# Mutating a nanobody against a Bacteroidales DUF1273 family protein

The target is a DUF1273 family protein from Bacteroidales: MEQRKFSRAATAAFTGHRFVDASLREHVKKRLTRAVLDAYGNGIRNFISGFAIGFDMMAAEVVVSLKQIYPDIILTAAVPFKGQAARFGFYDRKRYDRLLEVADEVIVLSERYYPRCFLDRDEFMVNNSSLLIGYYDGREKGGTFYTIRKAMAQNIPIVNVF

The starting nanobody, numbered sequentially rather than by an antibody scheme: EVQLQASGGGLVQAGGSLRLSCAASGRTSDIYLLAWFRQAPGKEREFVTAILWNSGLSSYTDSVKGRFTISRDNAKNTVYLEMNSLKPEDTAVYYCATPSPDRGLINYEAKTFDYWGQGTQVTVSS

All structures and outcomes here are computed predictions, and none has been checked by experiment.

## Step 1: L57Q and L105V

Binder Leu57, in CDR2, packs against target Phe145, Ile148, Arg149 and Met152, while Leu105, in CDR3, touches target Val159. How do glutamine and valine fare in their places?

Result: Predicted affinity falls sharply, and no reliable pose emerges. A polar amide may suit the largely hydrophobic helix face poorly, but the mutations cannot be judged separately.

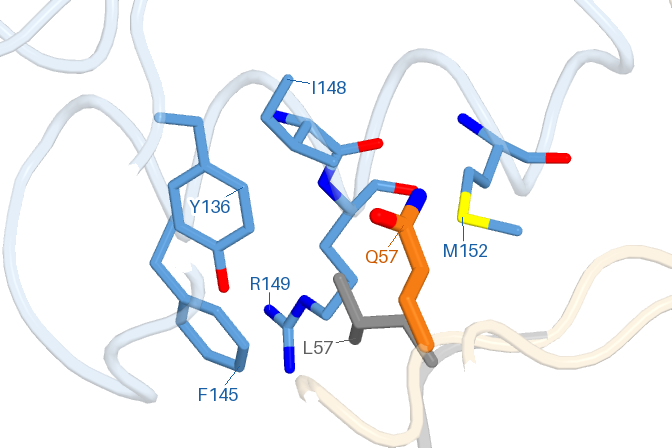
L57Q laid onto the earlier pose, with the old side chain gray, the new one orange, and target residues including Phe145 and Met152 blue. Only one of the repeated predictions is pictured each time, with dashes for its possible hydrogen bonds; only those that persist from model to model count as bonds in the text.

## Step 2: S58Y and Y108L

Binder Ser58 (CDR2) only grazes target Met152. Binder Tyr108 (CDR3) lies against target Asn155, Ile156 and Pro157 and hydrogen-bonds to the Ile156 backbone. What happens with tyrosine at 58 and leucine at 108?

Result: The predicted loss is large, and the binder's placement is uncertain. Losing the ring and hydroxyl at 108 could be responsible, as could added bulk at 58.

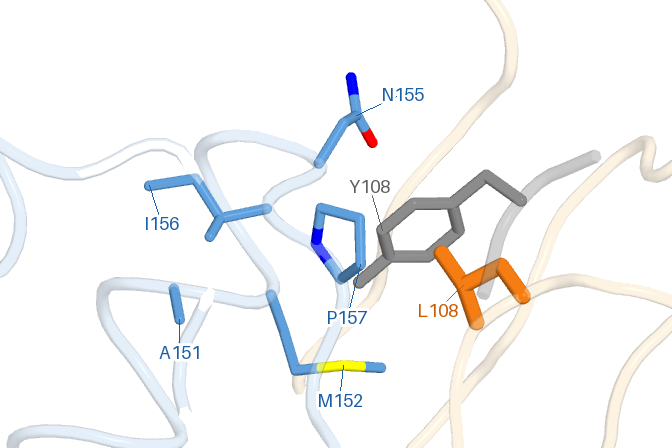
Y108L beside target Asn155, Ile156 and Pro157.

## Step 3: S59F and I106L

Binder Ser59 (CDR2) touches target Met152 and hydrogen-bonds to its backbone and to Asn155. Binder Ile106 (CDR3) contacts target Met152 and Ile158, pairing backbones with the latter. What do phenylalanine and leucine do here?

Result: The variant is far inferior by the score, with no dependable pose. Phenylalanine lacks serine's hydroxyl and leucine branches differently from isoleucine, so either could disturb the fit.

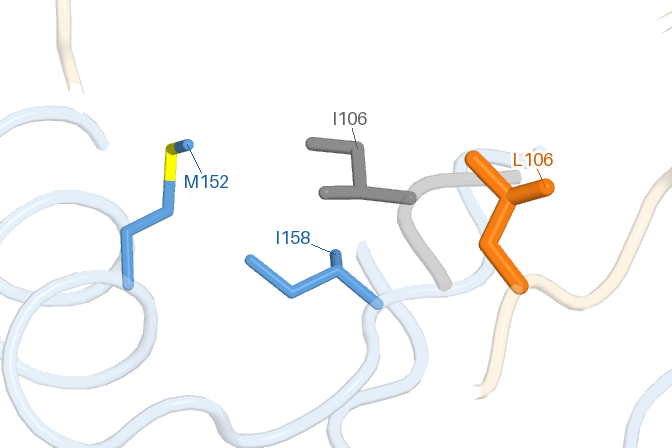
I106L laid onto the earlier pose, near target Met152 and Ile158.

## Step 4: Y108W

Binder Tyr108 rests on the target loop from Asn155 to Pro157, bonding to its backbone. How does tryptophan compare?

Result: Predicted binding is greatly reduced, and the complex cannot be modelled with confidence. Since the leucine variant also loses, this loop may favor tyrosine's particular shape and hydroxyl.

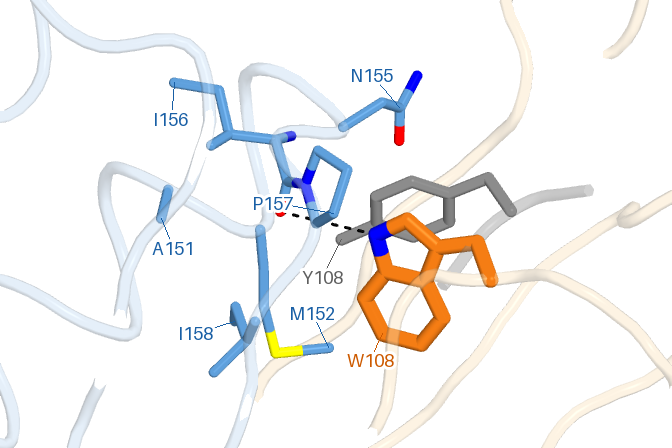
Y108W with target Met152, Asn155, Ile156 and Pro157.

## Step 5: S55R

Binder Ser55 (CDR2) sits against the acidic target residue Glu140. What is the effect of arginine?

Result: This variant is expected to be a much weaker binder. Arg55 forms a salt bridge with target Glu140, hydrogen-bonds to the Gly138 backbone and touches both residues. These favorable-looking contacts do not explain the loss.

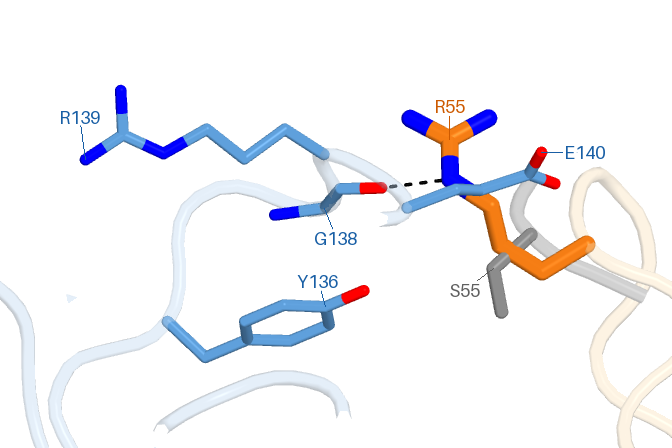
S55R near target Tyr136, Gly138, Arg139 and Glu140.

## Step 6: G104T

Binder Gly104 (CDR3) shares a backbone hydrogen bond with Asn160 on a target strand. What follows when it becomes threonine?

Result: Predicted affinity falls steeply, leaving no trustworthy pose. The binder loop may need glycine's flexibility or lack room for a branched side chain.

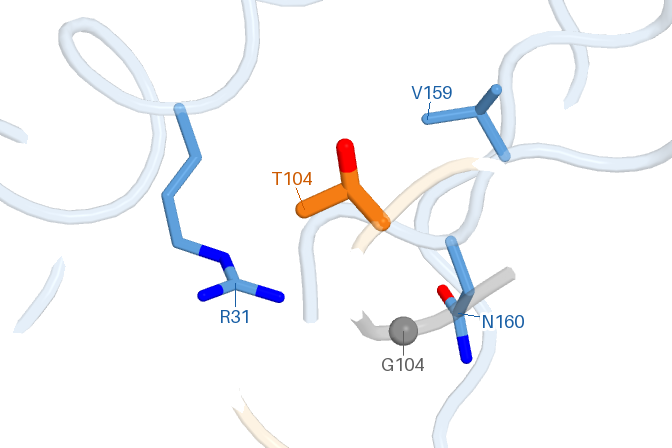
G104T beside target Arg31, Val159 and Asn160.

## Step 7: S55G and S59N

Binder Ser55 touches target Glu140, and binder Ser59 hydrogen-bonds to target Met152 and Asn155. How do glycine at 55 and asparagine at 59 perform?

Result: They bring a large predicted loss and an unresolved binding mode. Either serine may matter for its small size and hydroxyl. The starting nanobody remains the working design.

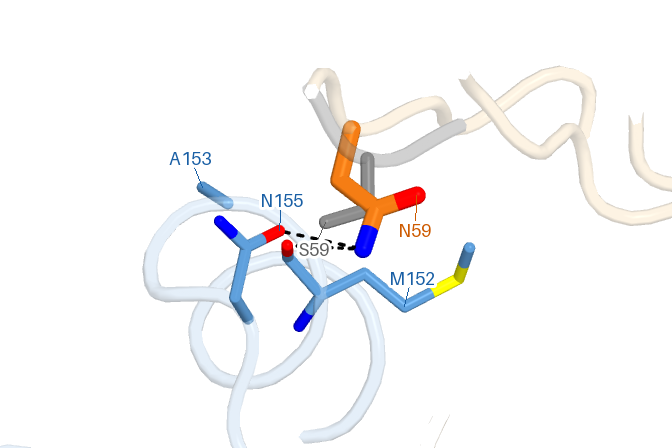
S59N with target Met152, Ala153 and Asn155.

## Step 8: G56T and D102E

Neither binder Gly56 (CDR2) nor Asp102 (CDR3) keeps steady contact with the target. What comes of threonine and glutamate there?

Result: Predicted affinity rises, and both mutations enter the working design. Thr56 hydrogen-bonds to target Glu140 through its backbone and side chain, and binder Asn107 now touches target Pro157. Glu102 makes no lasting contact. Donating hydrogen bonds to the target's carboxylate is a plausible benefit, though neither mutation is tested alone.

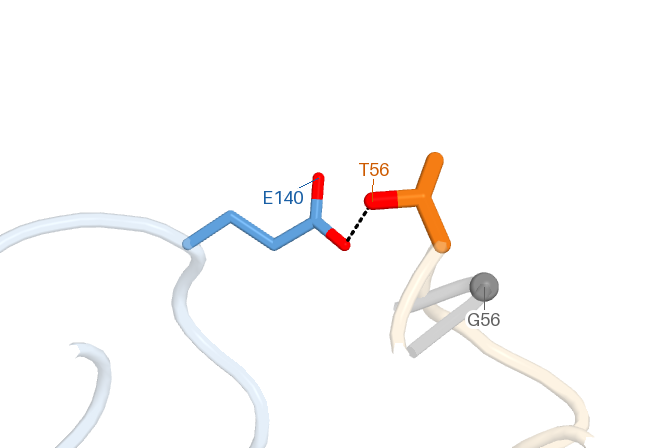
G56T next to target Glu140.

## Step 9: L105Y and I106W

Binder Leu105 touches target Val159, while binder Ile106 contacts target Met152 and pairs backbones with Ile158. What if they become tyrosine and tryptophan?

Result: The pair is far inferior to the working design by the score. Tyr105 still meets Val159 and Trp106 touches Ile158, but the Met152 contact and backbone bond disappear. Tryptophan may be too bulky here, although its effect is not isolated.

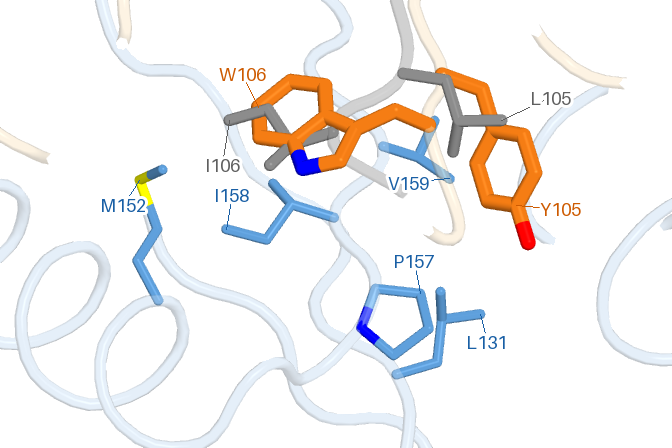
L105Y and I106W with target Met152, Ile158 and Val159.

## Step 10: L52M and L57Y

Binder Leu52 (CDR2) leans on target Met152, part of the helix face that binder Leu57 covers. How do methionine at 52 and tyrosine at 57 fare?

Result: Predicted binding is strongly reduced. The nanobody docks differently, with Met52 on target Pro157 and Tyr57 against target Ala39, Asn42 and Leu131. The original site probably cannot accommodate this pair.

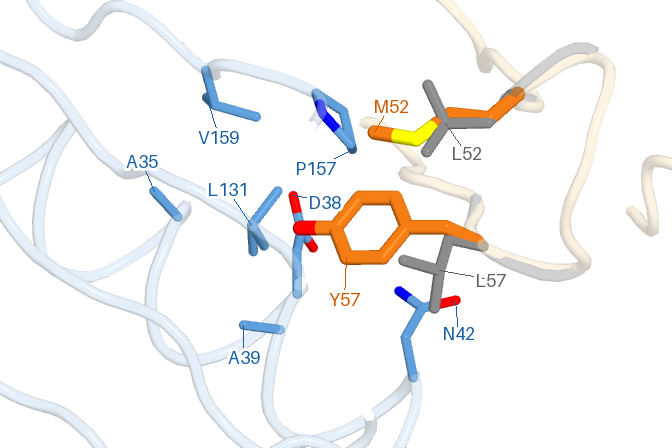
L57Y and L52M, with the old binder laid onto the new pose, near target Ala39, Asn42, Leu131 and Pro157.

## Step 11: L57D

Binder Leu57 contacts target Arg149 as well as Phe145, Ile148 and Met152. What does aspartate do in its place?

Result: A much weaker binder is expected, and no pose is convincing. Burying a charge among hydrophobic residues probably costs more than any attraction to Arg149 repays.

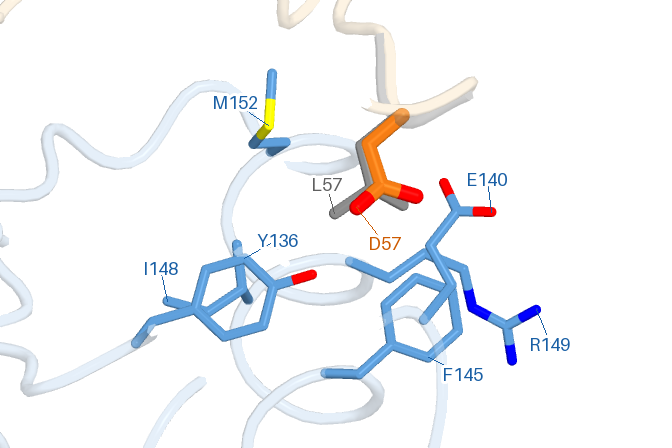
L57D laid onto the earlier pose, beside target Phe145, Ile148, Arg149 and Met152.

## Step 12: L57A and S58T

Binder Leu57 spans the target helix from Phe145 to Met152, and binder Ser58 brushes target Met152 and Ala153. What happens with alanine at 57 and threonine at 58?

Result: There is a predicted gain, and both mutations are carried forward. Ala57 touches only Phe145 and Arg149, Thr58 stays peripheral, and binder Asn107 loses its contact with target Pro157. The contacts do not account for the gain. Alanine might ease crowding, or threonine might steady the binder's backbone.

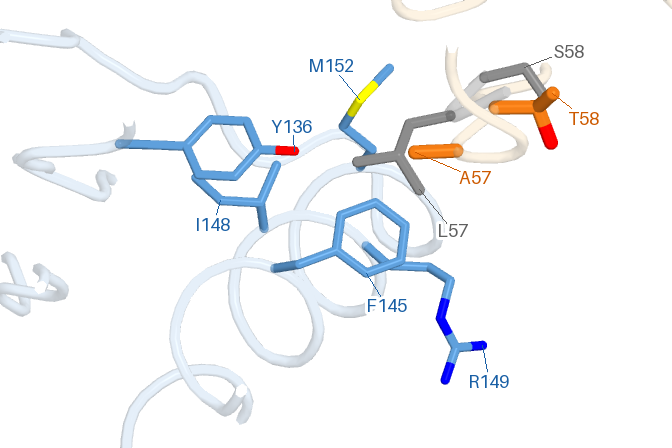
L57A and S58T with target Phe145, Ile148, Arg149 and Met152.

## Step 13: I106V and E109K

Binder Ile106 lies against target Met152 and Ile158, whereas binder Glu109 (CDR3) has no persistent target contact. How do valine and lysine compare?

Result: Predicted affinity falls. Val106 keeps the same partners and the backbone bond to Ile158, and Lys109 stays off the interface, so the contacts reveal no cause. Looser packing or the reversed charge could contribute.

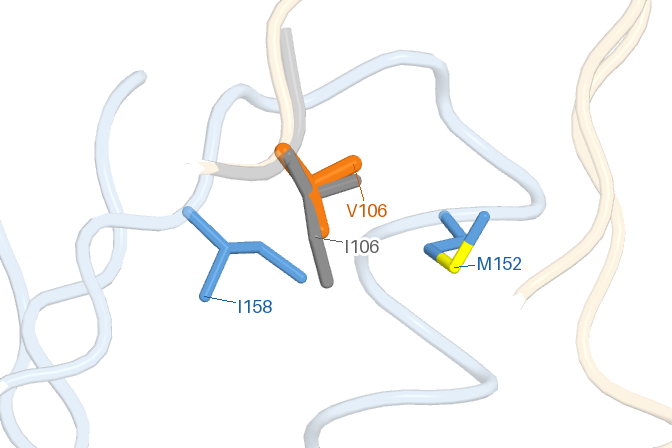
I106V beside target Met152 and Ile158.

## Step 14: A57L and I106V

Binder Ala57 touches target Phe145 and Arg149, and binder Ile106 meets target Met152 and Ile158. What does returning to leucine at 57 do alongside valine at 106?

Result: The variant is far inferior by the score and has no well-defined pose. Valine also features in the previous step's smaller loss, which hints that leucine adds a penalty, but neither effect is isolated.

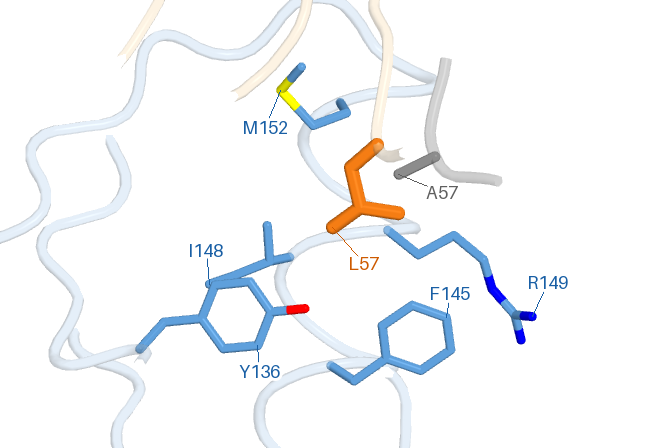
A57L near target Tyr136, Phe145, Arg149 and Met152.

## Step 15: A57L and T112E

Binder Ala57 rests on target Phe145 and Arg149, while binder Thr112 (CDR3) makes no steady contact. What is the effect of leucine at 57 with glutamate at 112?

Result: The predicted loss is large, even though Leu57 regains target Ile148 and Met152. Glu112 does not engage the target. The contacts leave this unexplained, but the losses with Leu57 restored suggest that alanine better suits this working design.

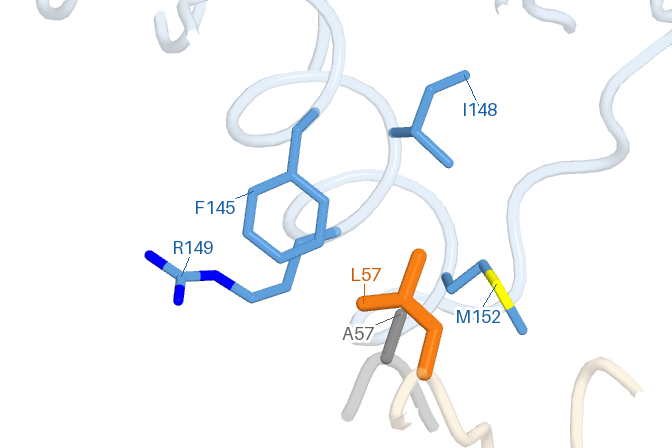
A57L with target Phe145, Ile148, Arg149 and Met152.

## Step 16: L105Y

Binder Leu105 packs against Val159 on the target strand. How does tyrosine fare as the only mutation?

Result: Predicted binding is improved, and Tyr105 joins the working design. The pose shifts, setting the ring against target Asp38, Ala39, Asn42, Ile44 and Leu131, a mixed polar and hydrophobic patch that plausibly suits tyrosine. Binder Tyr32, Ser55 and Ala57 gain packing with target Val159, Tyr136 and Met152, respectively. Binder Ser59 and Gly104 lose their hydrogen bonds to target Asn155 and Asn160, and binder Ile106 leaves Met152. This points to Trp106 as the liability in step 9, although positions 57 and 58 have also changed since then.

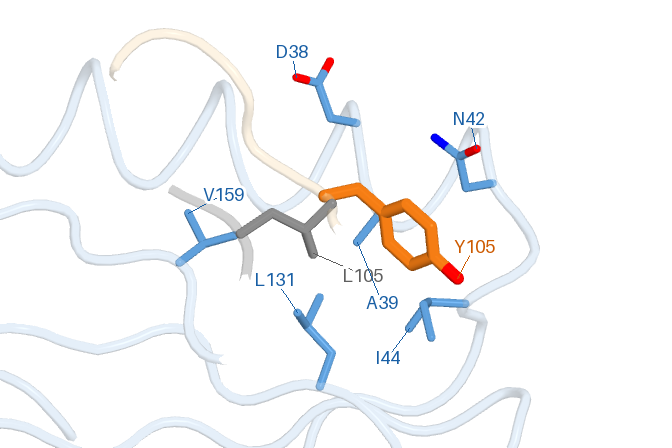
L105Y, with the old binder laid onto the new pose, among target Asp38, Ala39, Asn42, Ile44, Leu131 and Val159.

## Step 17: S55I and R103Q

Binder Ser55 now rests on target Tyr136 and hydrogen-bonds to it and to Glu140. Binder Arg103 (CDR3) skims target Asp38 and Val159. What do isoleucine and glutamine bring?

Result: Predicted affinity falls sharply. Ile55 packs against target Glu140 and Phe145 without serine's hydrogen bonds, and Gln103 has no stable contact. The pose shifts, restoring the earlier contacts of binder Ser59 and Ile106, while binder Tyr32, Leu52 and Thr56 lose packing with target Val159, Tyr136 and Glu140, respectively. The missing hydroxyl is a plausible cause, but R103Q may contribute.

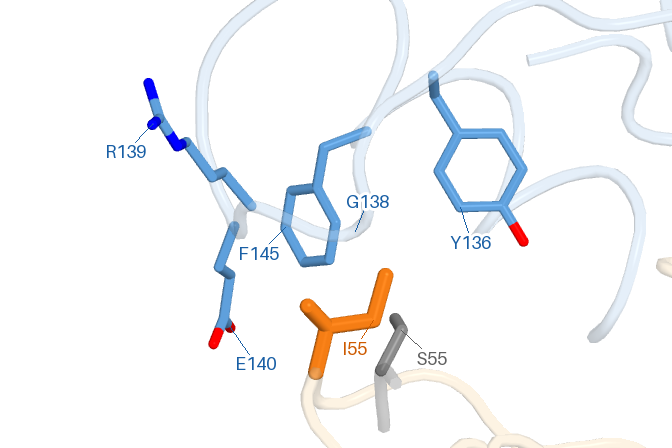
S55I beside target Tyr136, Glu140 and Phe145.

## The final design

The best design comes from step 16 and carries G56T, L57A, S58T, D102E and L105Y. It is far superior to the start by the score, and its interface is predicted with confidence.

Its sequence: EVQLQASGGGLVQAGGSLRLSCAASGRTSDIYLLAWFRQAPGKEREFVTAILWNSTATSYTDSVKGRFTISRDNAKNTVYLEMNSLKPEDTAVYYCATPSPERGYINYEAKTFDYWGQGTQVTVSS

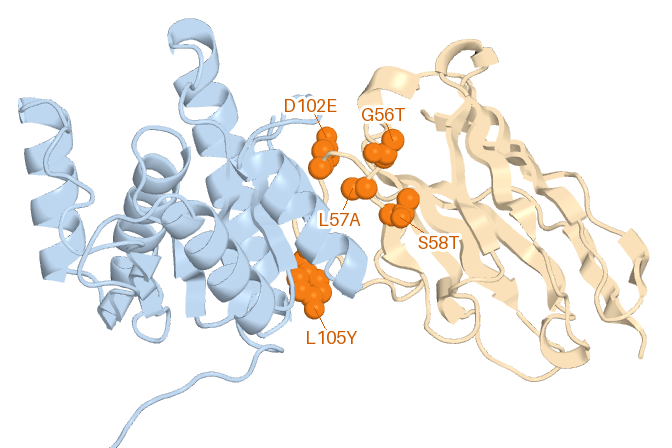
The final complex, with the target pale blue, the binder pale orange and side chains that differ from the start as orange spheres.

## What this target wants from a binder

In CDR2, the predictions favor small hydroxyl-bearing residues at the polar sites. Binder Ser55 and Thr56 hydrogen-bond to target Glu140, with Ser55 also reaching Tyr136, and binder Ser59 bonds to the backbone of target Met152. Binder Leu52 and a compact Ala57 provide hydrophobic packing around Met152, while the backbone of framework Tyr60 bonds to target Asn155.

In CDR3, they favor glycine at 104, whose backbone bonds to target Asp38, and tyrosine at 105 for the patch around target Ala39, Ile44 and Leu131. They also favor keeping isoleucine at 106, against target Pro157 and Val159, and tyrosine at 108, against target Asn155 and Pro157.

The clearest things to avoid, each predicted to be costly alone, are arginine at 55, aspartate at 57, threonine at 104 and tryptophan at 108. Paired mutations also argue, less directly, against large side chains at 57 and against replacing Ser59 or Ile106. Extra contacts, even a salt bridge, do not by themselves mean higher predicted affinity.